# Fitting a helical minibinder to a CdiI immunity protein domain

The surface covered by this binder is made of short helical stretches and the loops beside them, and it mixes aromatic, aliphatic and charged side chains. It belongs to a CdiI immunity protein domain-containing protein from Actinomycetes. The binder has 94 residues arranged in three helices. All structures and binding effects described here are computed predictions, not experimental observations.

Target sequence: MANIDSDGQLVYLARAYFHQDYDLEAPTPIDVVHTFRDDEPPADVELLKEELRSVVASHPSEDELALLWLKEADAAYDPRDDGLTMTEWFRQMLGALSQATG

Starting binder sequence: SKEKAEEELEKLKNMVEDLEELLEEIEKSPPEEREEELKIARRKLNFFWLKLSSLERYEEKNGIPSPDVVDEIEKLEERAKEVKERLKELKRQQ

Co-folded model of the target and the binder:
């Protein structure tokens, strides 16, 4: 079962970017992740990518990911409201962070 | 404890006030000098959201928050939303 680093970038993303009014950050949830990629230091973007890779590599269940994202990291956005599985959401975030801006 | 929650609430109030003052300074700065200040303001706003989430999590785990604390948090959230909108407009003007 994946453990979240409370001082890590995933918690920072969840709490600072996906706070209760996250729709003010960008037009879509994945665009909020693009904003993190564009605005944060590249080293921190790489740290987030490694955290996400570690989570995905642990083969978590949907319930484990929901607990991690919604309860432990305290994100206000629930991807399942958009018809995504939690696994699809975590992979979308990793994909978005891996896209170059230039 | 109630005293700890009130201390953190006071810190949040100071953070929003500092953000509001920084935005006024940014608005007076030449556009070409705003980029660094806008990054500082965005990081301060991000830290505000991080600390707010920590306070809300603390209150959920340690008891029912008082109505007064809830009201103050909602007011701070509204002020922070206004700061966010002002930051977006200033960034667009660059």
């Amino acid at each position: 079962m994946a453990n979240i680093d409370s001082d890590g970038q995933l918690v920072y993303l969840a709490r600072a970017y996906f706070h209760q009014d996250y729709d003010l950050e960008a037009p879509t949830p994945i665009d909020v992740v693009h904003t993190f990629r564009d605005d944060e230091p590249p080293a921190d973007v790489e740290l987030l990518k490694e955290e996400l890779r570690s989570v995905v590599a642990s083969h978590p269940s949907e319930d484990e990911l929901a607990l991690l994202w919604l309860k432990e990291a305290d994100a206000a956005y629930d991807p399942r409201d958009d018809g995504l599985t939690m696994t699809e959401w975590f992979r979308q975030m990793l994909g978005a962070l891996s896209q170059a801006t230039g | 404890s109630k005293e700890k929650a009130e201390e953190e609430l006071e810190k949040l109030k100071n953070m929003v006030e500092d953000l509001e003052e920084l935005l006024e300074e940014i608005e007076k700065s030449p556009p070409e000098e705003r980029e660094e200040e806008l990054k500082i303001a965005r990081r301060k706003l991000n830290f505000f959201w991080l600390k707010l989430s920590s306070l809300e999590r603390y209150e959920e785990k340690n008891g029912i928050p008082s109505p007064d604390v809830v009201d103050e948090i909602e007011k701070l959230e509204e002020r922070a939303k206004e700061v966010k909108e002002r930051l977006k407009e200033l960034k667009r003007q660059q």

Each mutant is made from, and compared with, the best design so far, called the reference. Substitutions are always in the binder. The first reference is the starting design, which has no reliably modelled position on the target.

## Helices 2 and 3 and their connecting loop

R57F exchanges a positive side chain in helix 2 for an aromatic ring. The binder's Arg57 has no dependable contacts at this stage. Should R57F be made, predicted recognition of the target will continue essentially unaltered. The binding mode remains uncertain, and the starting design stays the reference.

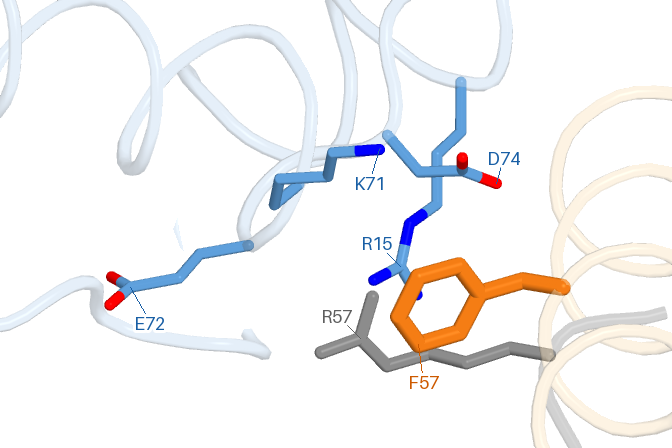
R57F near the target's Arg15, Lys71, Glu72 and Asp74, with the old side chain gray, the new one orange and target residues blue. In every panel, a dashed line is a polar contact in that particular model; a bond that most other predictions lack is treated as absent in the text.

K91I replaces a lysine near the end of helix 3, also without an established partner, with a branched hydrocarbon. It probably impairs binding, according to the model. The mutant finds no settled placement, so contacts cannot explain the decline.

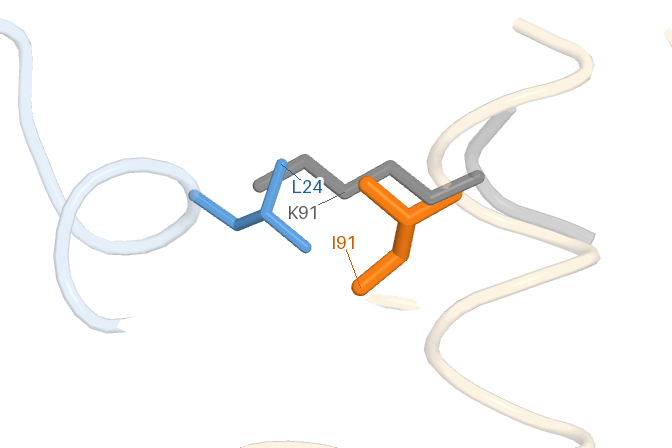
K91I near the target's Leu24, with the old binder laid onto the new pose.

K81F puts a ring in place of another unassigned lysine in helix 3. Against the reference, this variant loses on predicted affinity. Docking is still unresolved, and added hydrophobicity here evidently does not supply an anchor.

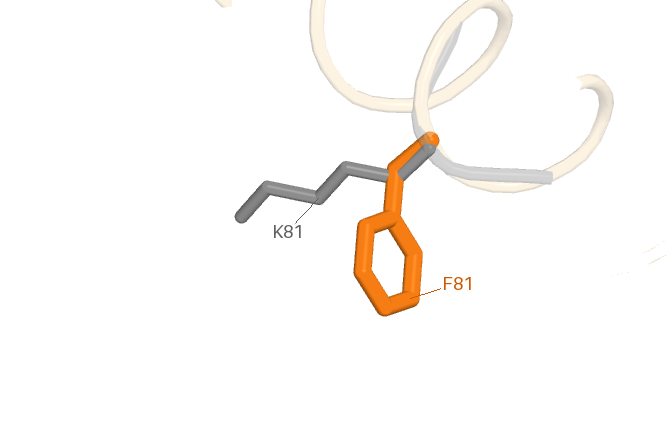
K81F, with the old binder laid onto the new pose and no target residue close enough to draw.

P65F changes a loop proline with no known target contact. As a variant of the reference, it is expected to be about equally effective. Trading a rigid residue for an aromatic one leaves the complex ill defined.

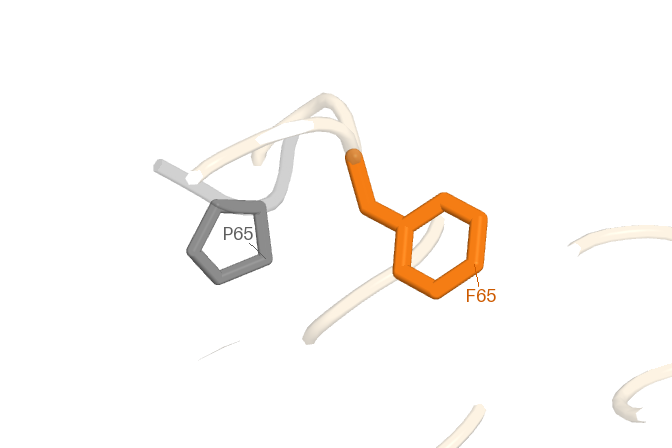
P65F, with the old binder laid onto the new pose and no target residue within drawing range.

K81E+K91R returns to the same lysines, reversing one charge and preserving the other. Should both substitutions be made, predicted recognition will deteriorate. No trustworthy interface emerges to show which is responsible, and the starting design remains the reference.

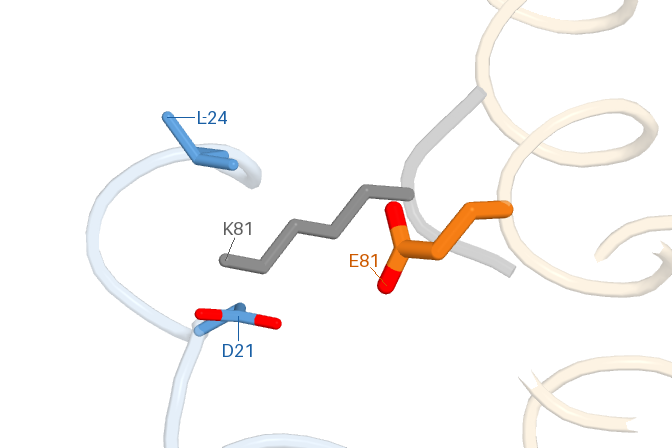
K81E near the target's Asp21 and Leu24.

## The middle of helix 2

L50F replaces an aliphatic side chain, as yet without a defined partner, with a larger, flat one. It probably improves binding in the model. The binder now adopts a definite position, with its Phe50 against the target's Val11, Tyr12 and Arg15. The ring plausibly anchors the helix by covering a nonpolar patch that includes the arginine's hydrocarbon stem. L50F is carried forward as the new reference.

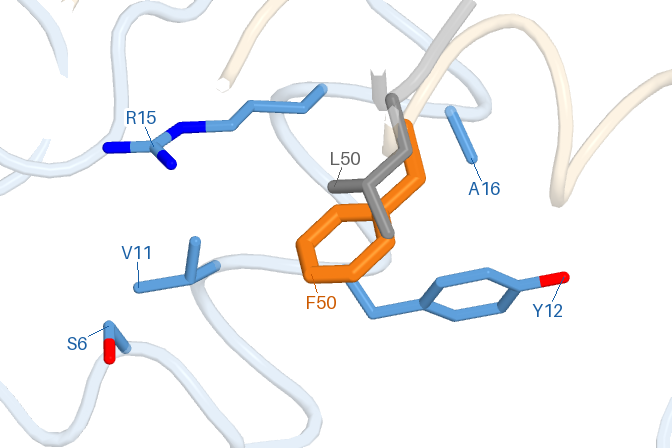
L50F among the target's Val11, Tyr12, Arg15 and Ala16.

S54N enlarges a serine that hydrogen-bonds to the target's Arg15. Against the reference, the variant roughly ties on predicted affinity. Asparagine makes the same bond, suggesting that either small polar side chain can offer the arginine an oxygen. Serine is retained.

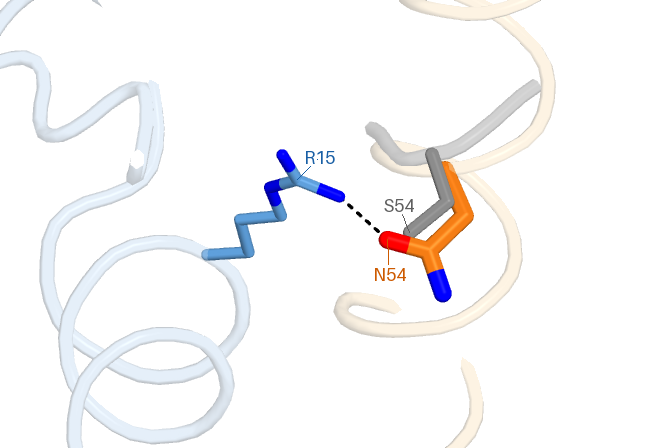
S54N beside the target's Arg15.

E56L removes the charge from a glutamate with no persistent target contact. This variant is expected to bind about as well as the reference. Leucine only grazes the target's Gln20, probably burying too little surface to matter, and is not adopted.

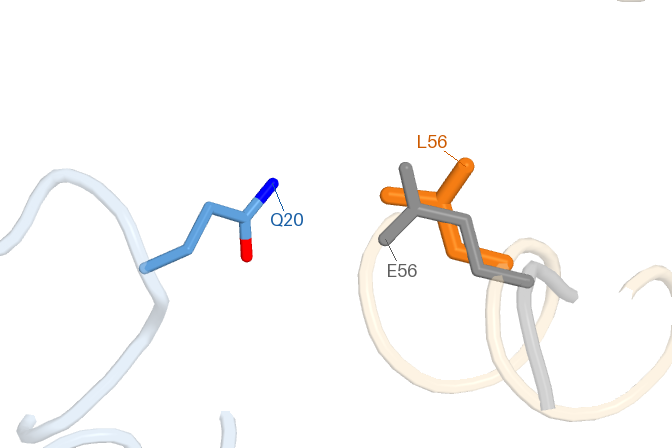
E56L near the target's Gln20.

F50M+K81V alters the ring lying on the target's Val11, Tyr12 and Arg15, along with a lysine that now forms a salt bridge to the target's Asp21. Should the pair be introduced, predicted recognition will deteriorate. The model can no longer place the binder reliably. Flexible methionine may be a poor substitute for a flat ring, but valine also gives up the salt bridge, so the effects cannot be separated.

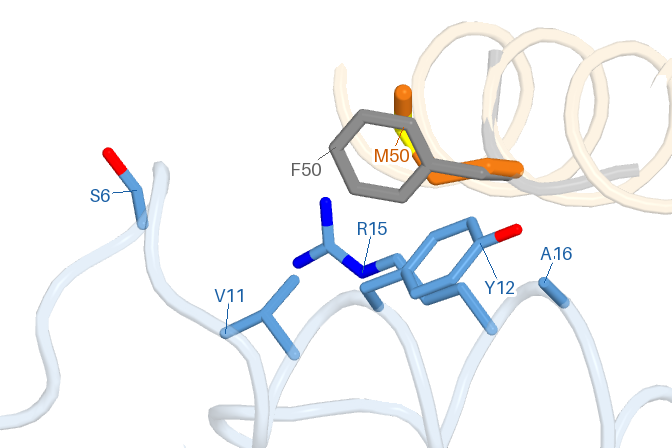
F50M near the target's Val11, Tyr12, Arg15 and Ala16.

F50I+R57Y changes the same ring and the binder's Arg57. That arginine forms salt bridges with the target's Glu72 and Asp74, rests against Glu72 and hydrogen-bonds to the Lys71 backbone, although it lies near the like-charged Arg15. The pair probably impairs binding severely, by the model's estimate. The defined binding mode disappears. Isoleucine lacks the ring's broad face and tyrosine cannot form salt bridges, so either loss could contribute.

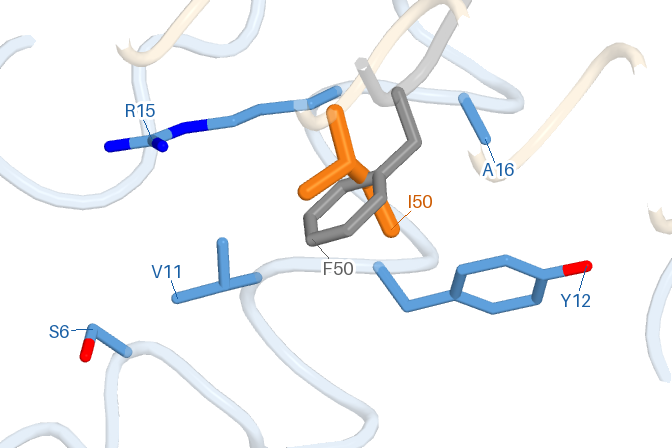
F50I near the target's Val11, Tyr12, Arg15 and Ala16.

W49N replaces a tryptophan lying against the target's His19 with a small amide. Against the reference, the variant loses on predicted affinity. Its placement becomes uncertain too. Because this substitution stands alone, it supports the inference that the broad indole helps seat helix 2. The L50F design remains the reference.

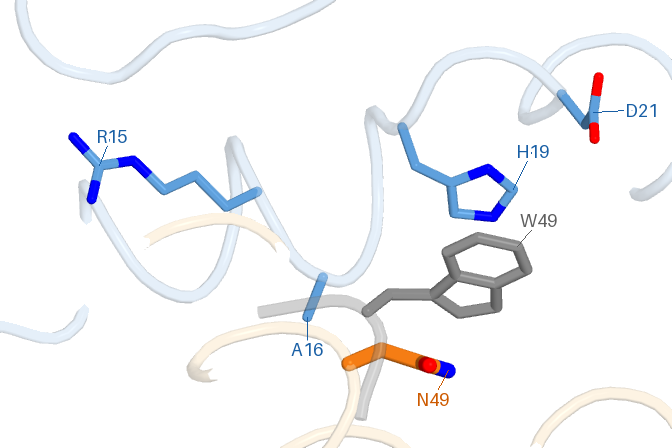
W49N near the target's Arg15, Ala16, His19 and Asp21.

## Positions 46 and 53 and the surrounding helices

N46H+S53T changes two residues on the same face of helix 2. The binder's Asn46 touches and hydrogen-bonds to the target's Tyr17, while its Ser53 rests against the target's Arg15. As a variant of the reference, this mutant is predicted to be a much stronger binder.

Histidine keeps the Tyr17 interactions, covers the target's Ala16 and adds a hydrogen bond to its Glu25. Threonine stays against Arg15 and bonds to that residue's backbone. Elsewhere, the binder's Lys39 meets the target's Asp39, its Trp49 reaches Asp21, and its Phe47 gains a backbone hydrogen bond with Tyr12. The contact of Phe50 with Val11 and the salt bridge from Lys81 to Asp21 are lost. Both new side chains add modest bulk while remaining able to hydrogen-bond, which may seat the helix more closely, though neither can be credited alone. Both are carried into the new reference.

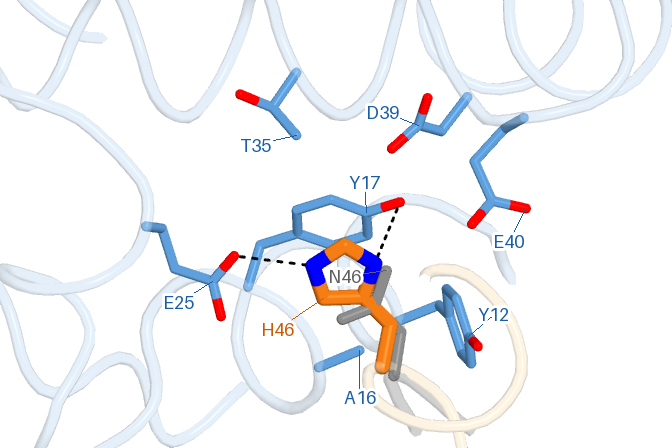
N46H among the target's Ala16, Tyr17 and Glu25.

H46Y+K81A replaces the histidine that contacts the target's Ala16, Tyr17 and Glu25, and shortens a lysine now lying against the target's Asp21 and Leu24. Should both substitutions be made, predicted recognition will deteriorate sharply. Tyrosine still covers Ala16 and Tyr17 but makes neither of histidine's hydrogen bonds, and alanine has no lasting contact. Neighbors shift as well: the binder's Phe50 trades Ala16 for Val11, and its Phe47 loses the bond with Tyr12. Lost polar pairing and lost helix 3 packing are both plausible causes.

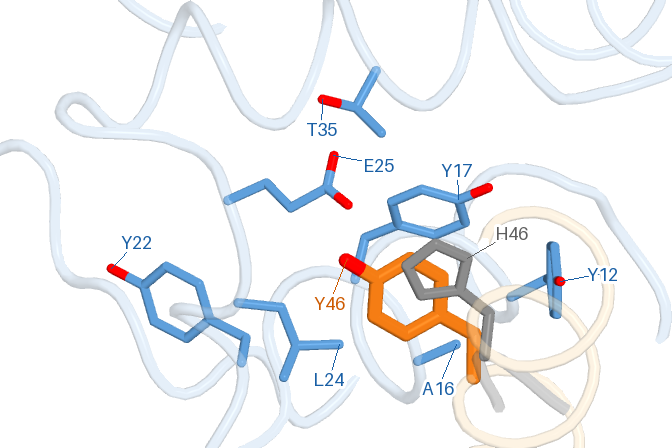
H46Y near the target's Ala16, Tyr17 and Glu25.

K4Y changes a helix 1 lysine that does not engage the target. It probably makes little difference to modelled binding. Tyrosine is likewise out of contact. Some helix 3 interactions lapse, including the bond from the binder's Lys88 to the target's Leu24 backbone, at no evident cost. The reference is unchanged.

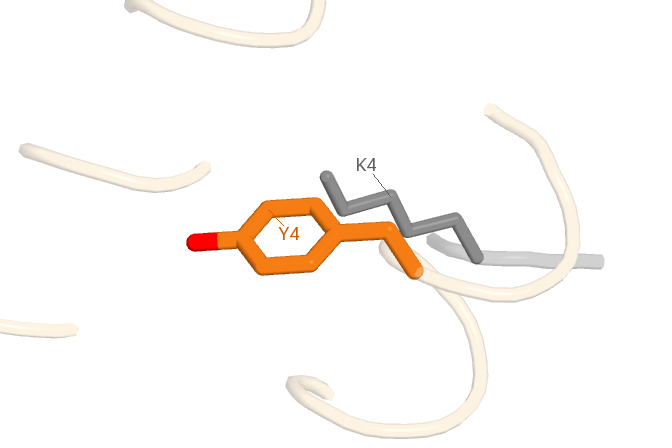
K4Y, with no target residue close enough to draw.

K81I revisits the lysine resting on the target's Asp21 and Leu24. Against the reference, the variant roughly ties on predicted affinity. Isoleucine touches the same residues, although the bond made by the binder's Lys88 again lapses. In this binding mode, hydrocarbon contact appears sufficient at position 81 without a positive charge. Lysine nevertheless stays.

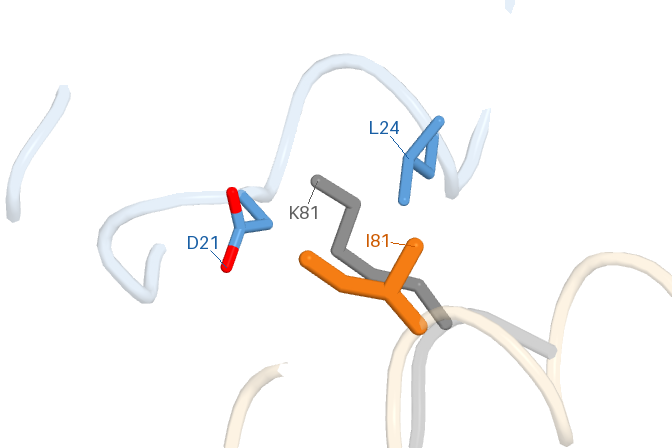
K81I beside the target's Asp21 and Leu24.

R43K+T53Q alters an arginine that lies against the target's Asp39 and Pro41 and forms a salt bridge with Glu40, together with the threonine bonded to the target's Arg15 backbone. This variant is expected to be a weaker binder than the reference. Lysine keeps the salt bridge but not the packing. Glutamine touches Arg15 and His19 but forfeits the backbone bond. The binder's Trp49 also leaves Asp21, and its Arg57 leaves Asp74. Preserving charge and polarity seems insufficient when shape changes, though the cost cannot be divided between the substitutions.

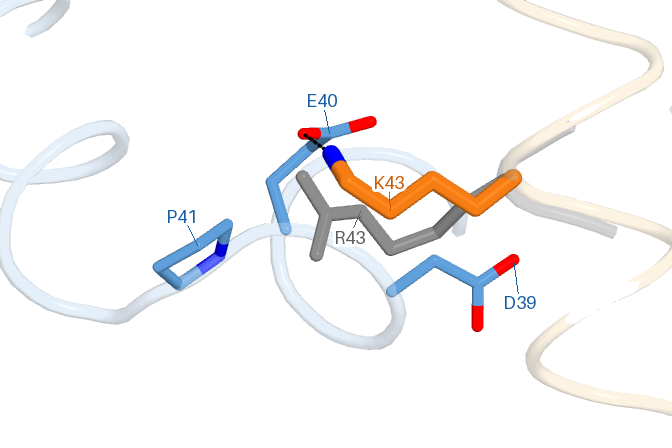
R43K beside the target's Asp39, Glu40 and Pro41.

E77L replaces a helix 3 glutamate that touches and hydrogen-bonds to the target's Gln20 while sitting near the like-charged Asp21. Should it be made, predicted recognition will stay much the same. Leucine still touches Gln20, and the binder's Trp49 now does too. Relief of repulsion may offset the lost hydrogen bond. The substitution is not kept.

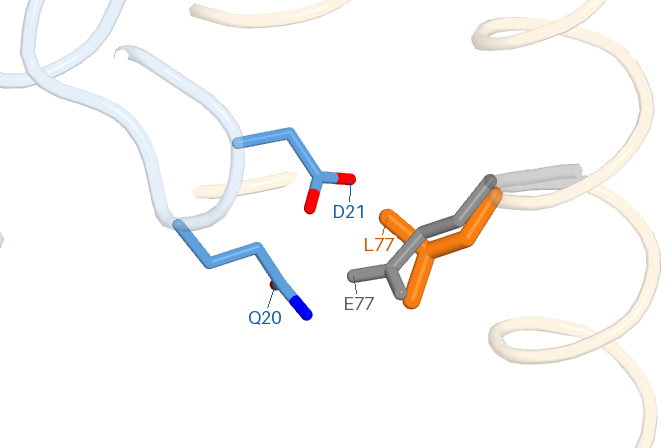
E77L beside the target's Gln20 and Asp21.

E56G removes a side chain that, in the current reference, just brushes the target's Gln20. It probably makes no appreciable difference to computed binding. Glycine has no stable contact and is not adopted. As with leucine earlier, the result suggests that position 56 contributes little.

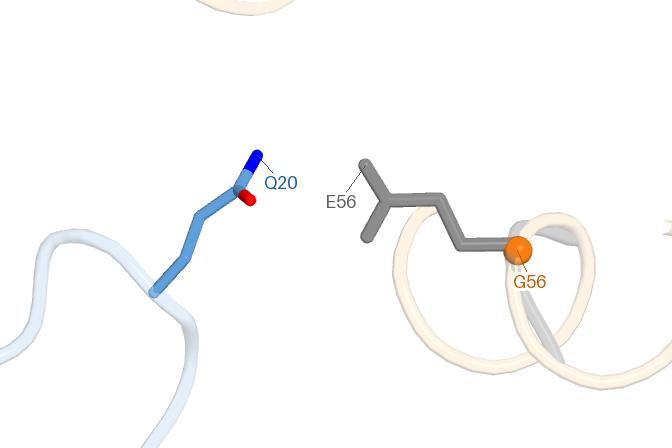
E56G near the target's Gln20.

H46N+T53Q changes the histidine spanning the target's Ala16, Tyr17 and Glu25 and the threonine bonded to its Arg15 backbone. Against the reference, this variant loses heavily on predicted affinity. Asparagine retains only Tyr17, and glutamine again touches Arg15 and His19 without the backbone bond. The binder's Arg43, Phe47 and Trp49 lose contacts with Pro41, Tyr12 and Asp21, respectively. The drop exceeds that of R43K+T53Q, which is consistent with an important role for histidine, although no mutant tests it alone.

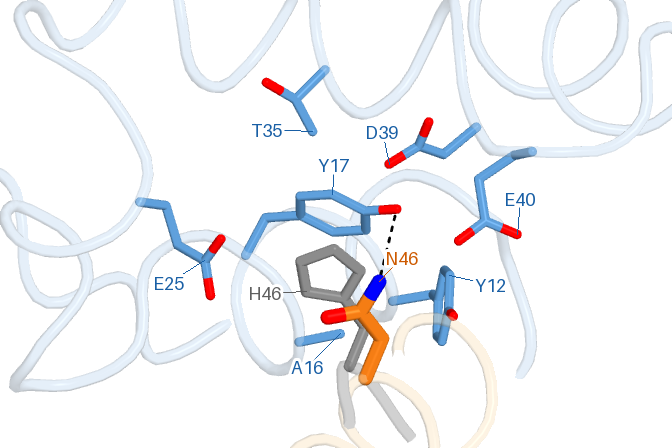
H46N near the target's Ala16, Tyr17 and Glu25.

## The interface as a whole

The best design is N46H+L50F+S53T. It has a well-defined modelled interface and is predicted to bind far better than the starting design.

Final binder sequence: SKEKAEEELEKLKNMVEDLEELLEEIEKSPPEEREEELKIARRKLHFFWFKLTSLERYEEKNGIPSPDVVDEIEKLEERAKEVKERLKELKRQQ

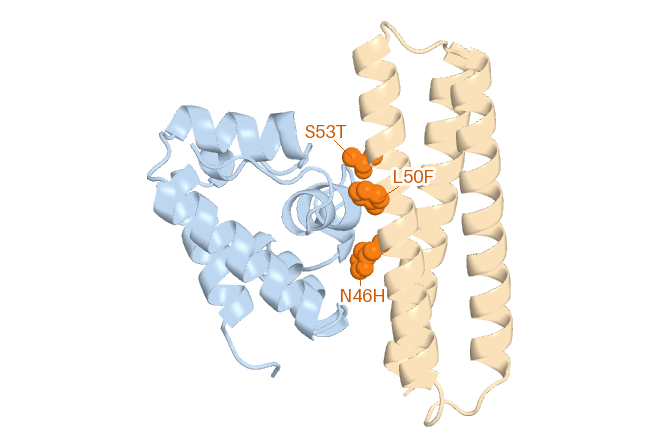
The final complex, with the target pale blue, the binder pale orange and side chains that differ from the start as orange spheres.

The predictions favor an interface carried by helix 2. At its center, the binder's Phe50 presents a flat ring to the target's Tyr12, Arg15 and Ala16, while its Trp49 covers Ala16, His19 and Asp21. Flanking these, the favored combination is histidine at 46, bonding to the target's Tyr17 and Glu25, and threonine at 53, bonding to the Arg15 backbone. Serine or asparagine serves at 54.

Around this center, positive binder residues meet the target's acids: Arg42 pairs with Asp39, Arg43 with Glu40, Arg57 with Asp74 and Lys84 with Glu25, although their individual contributions in this interface are untested. Position 81 accepts lysine or isoleucine, and positions 4, 56 and 77 tolerate the substitutions tried.

The predictions argue against shrinking Trp49 to asparagine. On the evidence of paired substitutions, they also disfavor giving up the ring at 50, replacing His46 with tyrosine or asparagine, and lengthening Thr53 to glutamine. Adding hydrophobic side chains at the periphery brings no predicted gain.